# Tuning an antibody against a Gordonia DUF3263 protein

The surface this antibody covers is largely helical. One stretch offers aromatic rings, an alanine and a proline, while a second presents charged side chains. It belongs to a DUF3263 domain-containing protein from Gordonia, and the binder is an Fv made of VH and VL.

The target sequence: MARSATVGHADELIRFARAWAPFGGPGDEVFVTFGVGQAEFYQRVMSALATNSGGLPVCEAADLQRHCRRQLALLRAGARPSR

The starting Fv: VH: DVQLQESGPSLVKPSQTLSLTCSVTGDSITSDIWSWIRKFPGNRLEYMGYVDYEGYTSYNPSLKSRISITRDTSKNQYYLDLNSVTTEDTATYYCANMKRKYWGQGTLVTVSA VL: DIVLTQSPATLSVTPGNSVSLSCRASQSVGTLLHWYQQKSHESPRLLIKAASTRLSGIPSRFSGSGSGTDFTLSINSVETEDFGMYFCQQIYSTGYTFGGGTKLEIK

Modelled complex:
Amino acid sequence: MARSATVGHADELIRFARAWAPFGGPGDEVFVTFGVGQAEFYQRVMSALATNSGGLPVCEAADLQRHCRRQLALLRAGARPSR
Amino acid sequence: DVQLQESGPSLVKPSQTLSLTCSVTGDSITSDIWSWIRKFPGNRLEYMGYVDYEGYTSYNPSLKSRISITRDTSKNQYYLDLNSVTTEDTATYYCANMKRKYWGQGTLVTVSA
Amino acid sequence: DIVLTQSPATLSVTPGNSVSLSCRASQSVGTLLHWYQQKSHESPRLLIKAASTRLSGIPSRFSGSGSGTDFTLSINSVETEDFGMYFCQQIYSTGYTFGGGTKLEIK
Repeated sequence: MARSATVGHADELIRFARAWAPFGGPGDEVFVTFGVGQAEFYQRVMSALATNSGGLPVCEAADLQRHCRRQLALLRAGARPSR
Repeated sequence: DVQLQESGPSLVKPSQTLSLTCSVTGDSITSDIWSWIRKFPGNRLEYMGYVDYEGYTSYNPSLKSRISITRDTSKNQYYLDLNSVTTEDTATYYCANMKRKYWGQGTLVTVSA
Repeated sequence: DIVLTQSPATLSVTPGNSVSLSCRASQSVGTLLHWYQQKSHESPRLLIKAASTRLSGIPSRFSGSGSGTDFTLSINSVETEDFGMYFCQQIYSTGYTFGGGTKLEIK
């Protein structure tokens, strides 16, 4: 039962990242939902994917990994979506 | 300003491929994520899919066997191909940038024998 | 399949009065629900993200509330430019389904 709660949190992280992907990511909604910054959020999603893909097919998990890496890279570069 | 404009045929026969172009001006398509959405008669909306700034795509599972989204970065355009259309694919098709909230004006495509 | 049911289908209101638009999901979507406005001859416009977060540039008379299966878009003191279609969209599942819409029209 305790392990089910841990798996459920990983699934929640993955679902949240997938939900916002077409919108370029959740932005500040990450803090509202998880209490962490965006960079830490994407790191947690990638860790969840590495240990448990949330039942995603291999191709979809790989796509989400690439999405997370791109978002994290954009955050670290200091780029702003105010172009 | 960023502007998006859909173009393509307004009439497609059943079983053919529906092909549309979105022309983007005011920003490079390699800098963001670009989507297709359609509106059916009766005002029902459907999210179709996107292409990202590296050319990877994601599709609505309901369309995954029939849809292809591609791009040509030299023309700053991205494309929708929907295979094996039926009359149920009659809709107004929009290209959009969901992050920045820019939409094209929409183009009506009718699927009719 | 997550179905979003919007009610009423049409809502007639005199400018200056307040209204509430309903969106009900067939299963819980948490707060992963957006509200859009579409006026005649315009493309859809995102008003509210994540059930309650108003986008910049959206007048403060618009507000969203709810979580789980029941969501409300409220418009305090409706103005003439507010008339048009309103859609909810869930993003909990990868279908990203929209509701059937509510038409807001002048009484």

No binder here has been made or tested, and all structures and binding effects are predictions.

Numbering runs sequentially along each chain, without an antibody numbering scheme. Binder residues carry VH or VL, and all others belong to the target. Each mutant is built on and compared with the parent, the best design so far.

## 1. What do VH p.Ile33Lys and VL p.Ala50Phe do together?

The pair is predicted to be strongly deleterious. In the parent, VH Ile33 in CDR-H1 grazes Ala21 and Pro22, while VL Ala50 in CDR-L2 sits against Trp20 and Glu29. The mutant has no reliable docked structure. A charge beside nonpolar residues or a ring crowded into an alanine's space could each be responsible.

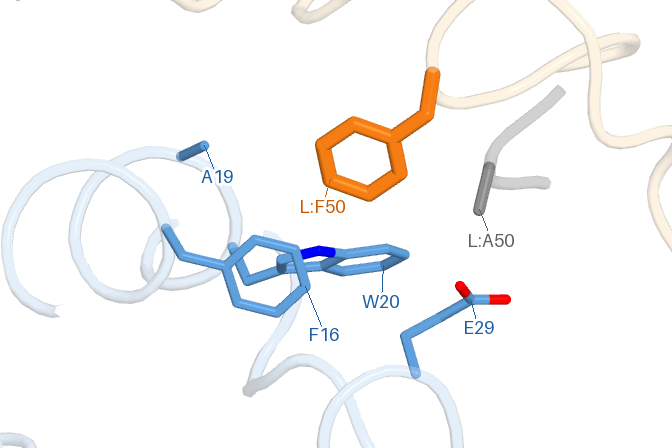
VL p.Ala50Phe near Phe16, Ala19, Trp20 and Glu29, with the old side chain gray, the new one orange and the target's residues blue. Here and below, any dashes link polar atoms that lie close in one sampled model; a bond that most other predictions lack is treated as absent in the text.

## 2. How does VH p.Arg100Asn fare with VL p.Thr94Ile?

This combination is computed to be highly unfavorable. VH Arg100 in CDR-H3 has no consistent target contact, and VL Thr94 in CDR-L3 only brushes Arg18. Those sparse contacts do not explain why the mutant cannot be placed with confidence.

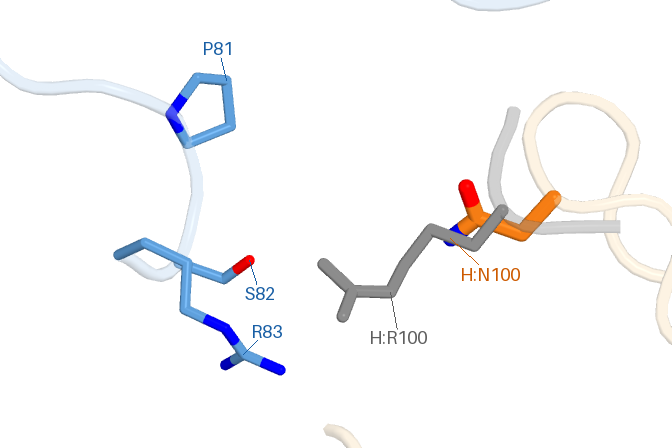
VH p.Arg100Asn, shown with target Pro81, Ser82 and Arg83.

## 3. What happens with VH p.Asp52Asn?

The change is predicted to be beneficial, and this mutant becomes the parent. VH Asp52 in CDR-H2 has no steady partner, whereas asparagine hydrogen-bonds to Asp63. Swapping a carboxylate for an amide probably relieves repulsion while supplying a donor.

Nearby, the VH Ser31 backbone gains a hydrogen bond to Arg70, VH Tyr53 gains one to His67, and VH Tyr56 moves from Arg66 to Glu60.

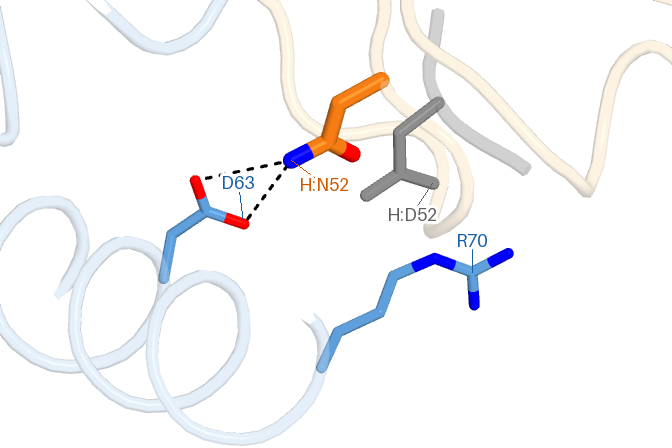
VH p.Asp52Asn with target Asp63 and Arg70.

## 4. What is the effect of VH p.Met98Asp?

It is predicted to be severely deleterious. VH Met98 in CDR-H3 rests on Phe23, and with aspartate there the model finds no dependable binding position. A likely reason is the cost of stripping water from a carboxylate to set it against a nonpolar ring.

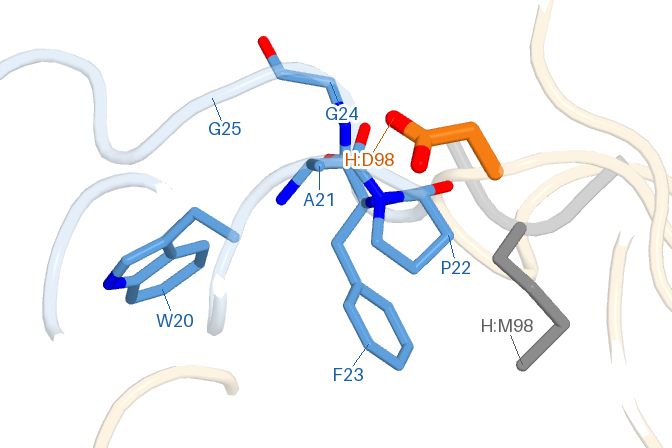
VH p.Met98Asp laid onto the parent's pose, with target Trp20, Pro22 and Phe23.

## 5. Where do VH p.Thr30Ile and VH p.Tyr50Phe lead?

The result is computed to be very unfavorable. VH Thr30 in CDR-H1 skims Arg70, but isoleucine has no lasting contact. VH Phe50 in CDR-H2 still meets Pro22 as the tyrosine does, yet the antibody shifts and VH Tyr53 stops packing against His67. Both changes remove a hydroxyl, and either could matter.

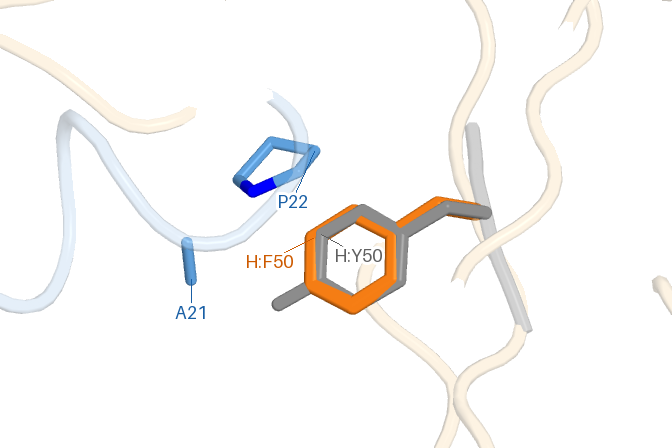
VH p.Tyr50Phe with target Ala21 and Pro22.

## 6. What does VL p.Leu32Phe do?

Phenylalanine here is predicted to be deleterious. VL Leu32 in CDR-L1 nestles among Phe16, Ala19 and Trp20, while the ring reaches only Phe16. VH Tyr53 also loses its packing against His67. Branched leucine seems to fit this hollow better than a larger, flat side chain.

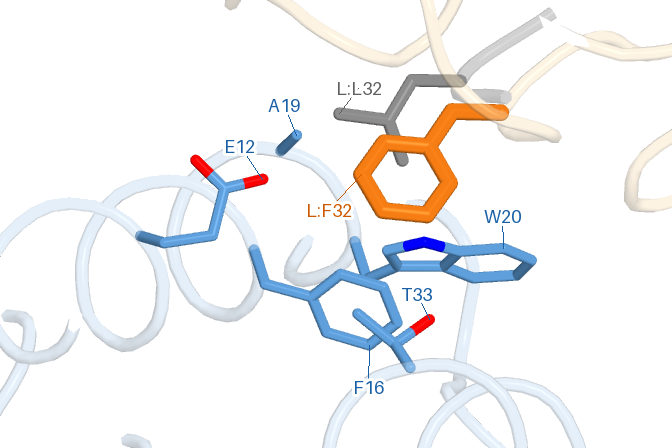
VL p.Leu32Phe with target Phe16, Ala19 and Trp20.

## 7. How does VH p.Ile33Tyr fare?

The change is computed to be unfavorable. VH Ile33 lies against Pro22, and tyrosine extends that contact to Ala21 while hydrogen-bonding to Asp63. However, VH Tyr53 trades its hydrogen bond with the His67 side chain for one with the backbone, VL His34 leaves Phe23, and VL Tyr92 loses a hydrogen bond to Arg15. The local gain apparently costs more elsewhere.

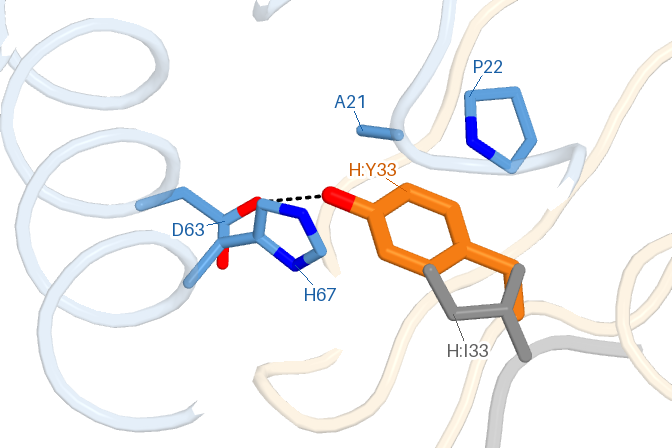
VH p.Ile33Tyr with target Ala21, Pro22, Asp63 and His67.

## 8. What about VH p.Ile33Tyr with VH p.Met98Leu?

Together they are predicted to be beneficial, and both enter the new parent. VH Tyr33 covers Ala21, Pro22 and His67, and its hydrogen bond goes to His67. VH Leu98 keeps methionine's contact with Phe23, and VL Thr94 settles against Arg18.

Leucine is the only difference from the previous mutant, so it tips the balance in this setting, perhaps because its shorter, branched shape lets the tyrosine seat differently. Its effect alone is unknown.

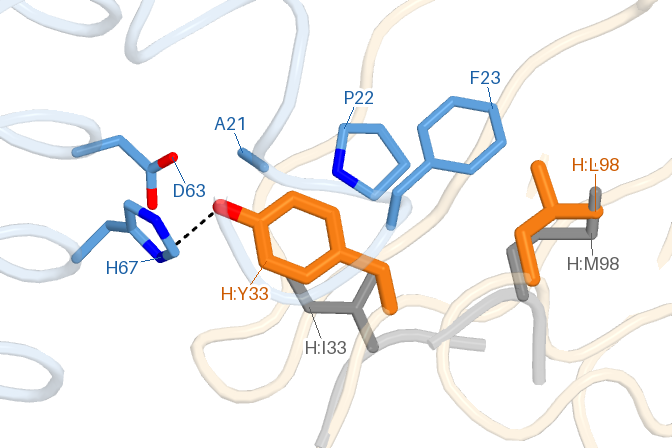
VH p.Ile33Tyr and VH p.Met98Leu with target Ala21, Pro22, Phe23 and His67.

## 9. What follows from VH p.Leu98Asp?

Aspartate is computed to be strongly unfavorable. It touches Pro22 as well as leucine's partner Phe23, but this puts a charge against nonpolar surface. Hydrogen bonds from the VH Ser31 backbone to Arg70 and between the VH Lys99 and Pro22 backbones disappear, as does VL Thr94's contact with Arg18. As in mutant 4, the site appears to need a hydrophobic residue.

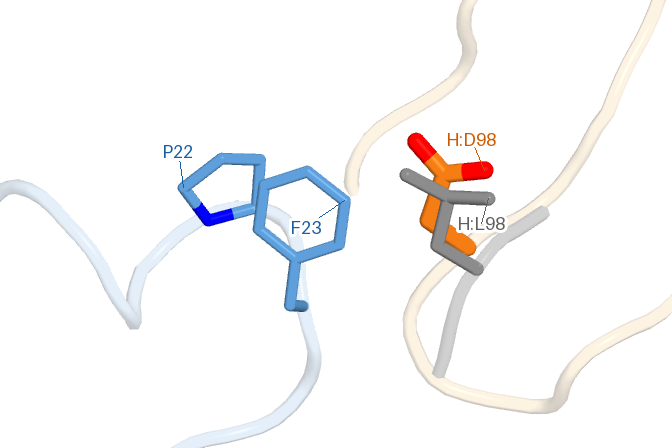
VH p.Leu98Asp with target Pro22 and Phe23.

## 10. What do VH p.Tyr56Leu and VL p.Tyr96Asn do?

The prediction is that they are highly deleterious. In CDR-H2, VH Leu56 keeps the tyrosine's contact with Asp63 but misses Glu60. VL Tyr96 in CDR-L3 hydrogen-bonds to the backbone of Arg18 and Ala19 and lies against Ala19, Pro22 and Phe23, whereas asparagine retains only Phe23. It is probably too short for the job, though the two changes share the outcome.

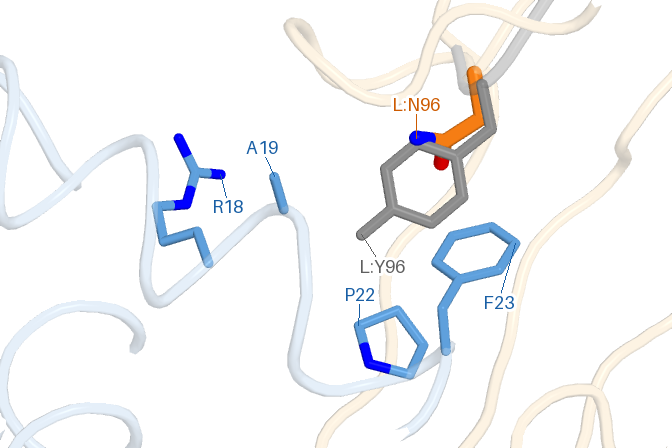
VL p.Tyr96Asn with target Arg18, Ala19, Pro22 and Phe23.

## 11. How do VH p.Tyr56Gly and VL p.Thr94Ile combine?

The pair is predicted to be neutral, so the parent stays. VH Gly56 gives up Glu60 and hardly reaches Asp63, and the hydrogen bonds of VH Ser31 and VH Asn52 are lost. VL Ile94 rests on Arg18 as threonine does, while the backbones of VL Ile91 and VL Tyr92 gain hydrogen bonds to Arg18 and VH Leu98 reaches Pro22. Gains and losses may roughly cancel.

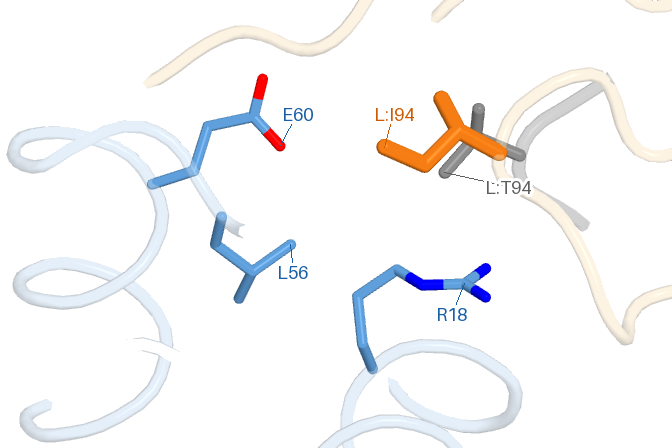
VL p.Thr94Ile with target Arg18, Leu56 and Glu60.

## 12. What comes of VH p.Lys99Asn?

This change in CDR-H3 is computed to be unfavorable. Asparagine preserves both the backbone hydrogen bond to Pro22 and the packing against Phe23 and Gly24. Further away, VH Glu54 gains a salt bridge to Arg66 and VH Tyr56 a hydrogen bond to Glu60, while VL Thr94 leaves Arg18 and VL Tyr96 stops packing against Ala19. These mixed shifts offer no clear explanation.

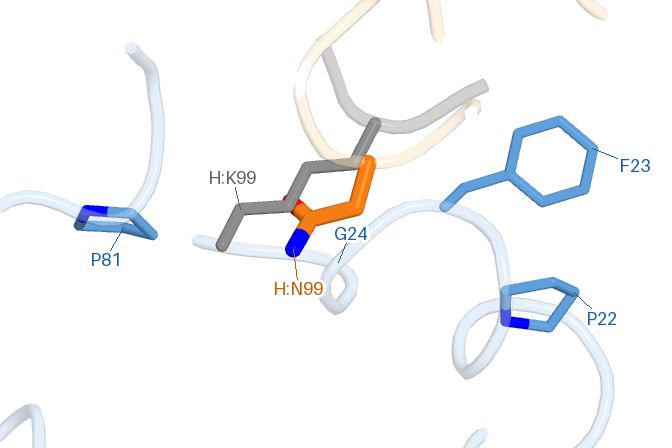
VH p.Lys99Asn with target Pro22, Phe23 and Gly24.

## 13. What happens with VL p.Ile91Pro and VL p.Tyr96His?

These CDR-L3 changes are predicted to be deleterious. VL Ile91 spans Ala19, Trp20 and Phe23, but proline touches only Ala19. VL His96 merely grazes Ala19 and Pro22, without the tyrosine's hydrogen bonds to the target backbone. VL Thr94 gains a hydrogen bond to Arg18, while VH Ser31 and VH Lys99 lose theirs. The smaller pair likely leaves the aromatic patch poorly covered.

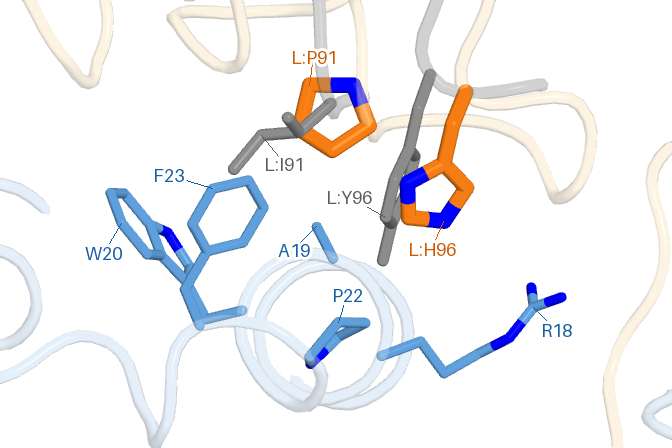
VL p.Tyr96His and VL p.Ile91Pro with target Arg18, Ala19, Trp20, Pro22 and Phe23.

## 14. How does VH p.Tyr56Ala fare with VL p.His34Val?

The mutant is computed to be unfavorable. VH Ala56 keeps Asp63 but loses Glu60, and VL Val34 in CDR-L1 keeps Trp20 but loses Phe23. VL Leu46 picks up Phe23 and VL Lys49 forms a salt bridge with Glu29, but hydrogen bonds from VH Asn52, VH Lys99 and VL Thr53 vanish. The rearrangement seemingly cannot make up for the shortened side chains.

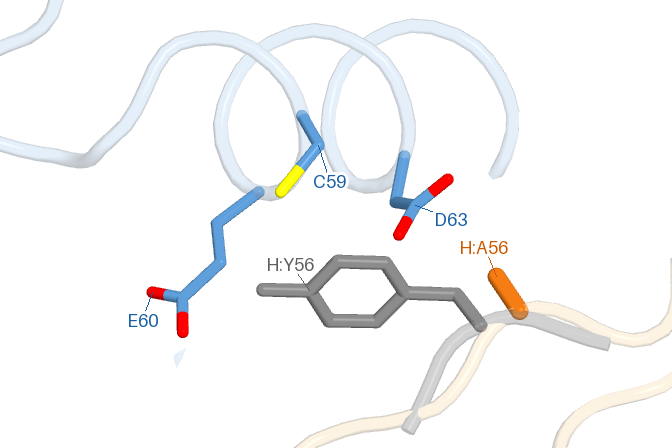
VH p.Tyr56Ala with target Cys59, Glu60 and Asp63.

## 15. What do VH p.Tyr33Pro and VH p.Tyr56Phe do?

Their combined effect is predicted to be neutral, and neither is kept. VH Pro33 holds Pro22 but gives up Ala21 and His67. VH Phe56 stays on Asp63 without reaching Glu60, and the VH Lys99 backbone hydrogen bond goes. The contacts do not explain this tolerance, but it suggests that neither tyrosine is indispensable.

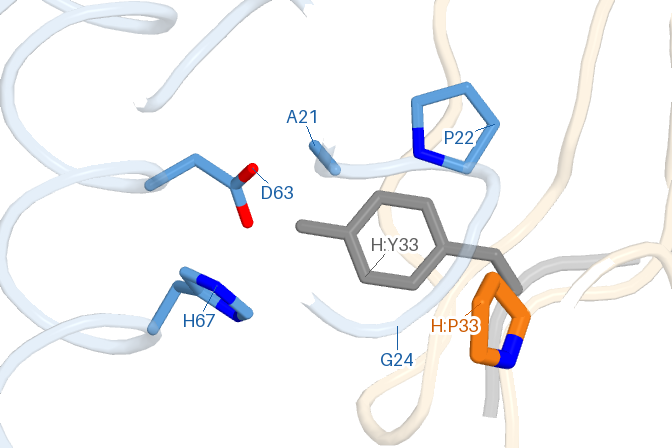
VH p.Tyr33Pro with target Ala21, Pro22 and His67.

## 16. What results from VH p.Tyr56Leu with VL p.Leu32Phe?

This pairing is computed to be strongly unfavorable. VH Leu56 again misses Glu60, and VL Phe32 again keeps Phe16 at the expense of Ala19 and Trp20. VL Lys49 exchanges Trp20 for a salt bridge to Glu29, VL Thr53 loses its hydrogen bond there, and VL Ile91 leaves Ala19. The poor fit seen in mutant 6 probably contributes, and the leucine may add to it.

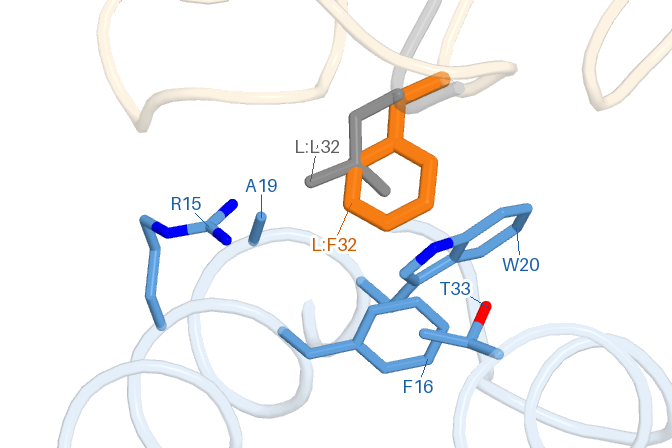
VL p.Leu32Phe with target Phe16, Ala19 and Trp20.

## 17. What does VH p.Tyr56Gly do alone?

It is predicted to be deleterious. Glycine loses Glu60 and scarcely touches Asp63, and the hydrogen bonds from VH Asn52 to Asp63 and VH Ser31 to Arg70 disappear. The ring may help brace these neighbors. Since mutant 11 differs only by VL Ile94, that isoleucine appears to offset the loss there.

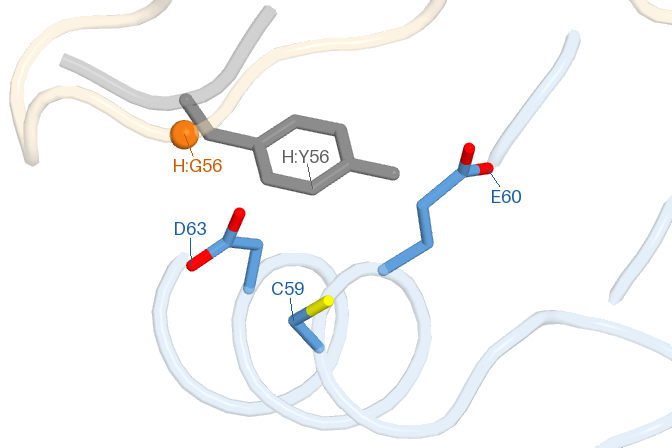
VH p.Tyr56Gly with target Cys59, Glu60 and Asp63.

## What does this target want from a binder?

The best design is mutant 8, carrying VH p.Asp52Asn, VH p.Ile33Tyr and VH p.Met98Leu. Its interface is modelled with confidence, and it is predicted to be far more favorable than the start.

Its sequence: VH: DVQLQESGPSLVKPSQTLSLTCSVTGDSITSDYWSWIRKFPGNRLEYMGYVNYEGYTSYNPSLKSRISITRDTSKNQYYLDLNSVTTEDTATYYCANLKRKYWGQGTLVTVSA VL: DIVLTQSPATLSVTPGNSVSLSCRASQSVGTLLHWYQQKSHESPRLLIKAASTRLSGIPSRFSGSGSGTDFTLSINSVETEDFGMYFCQQIYSTGYTFGGGTKLEIK

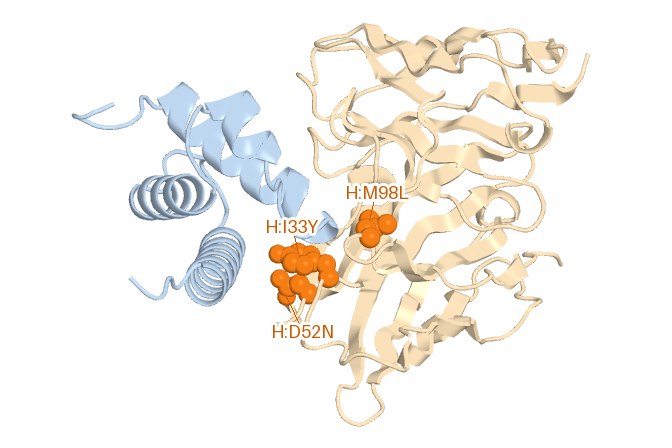
The whole final complex, with the target pale blue, the binder pale orange and side chains that differ from the start as orange spheres.

The predictions favor close, largely nonpolar packing from Phe16 to Phe23. That means leucine at VH 98 against Phe23 and at VL 32 among Phe16, Ala19 and Trp20. VL Ile91, VL His34 and VL Ala50 complete the cover, while VL Tyr96 supplies both a ring and a hydroxyl that reaches the target backbone. These four were changed only in pairs, so their individual importance is less certain.

On the charged helix, the predictions favor a neutral hydrogen-bond donor at VH 52 facing Asp63, with an aromatic ring at VH 56 beside it. Tyrosine at VH 33 can bridge Pro22 and His67, but is favored only in company with VH Leu98. Lysine is preferred to asparagine at VH 99.

The models argue against aspartate at VH 52 or VH 98, phenylalanine at VL 32, and removing the VH 56 side chain without compensation. They also warn against judging a change by its own new contacts, since it can loosen others across the interface.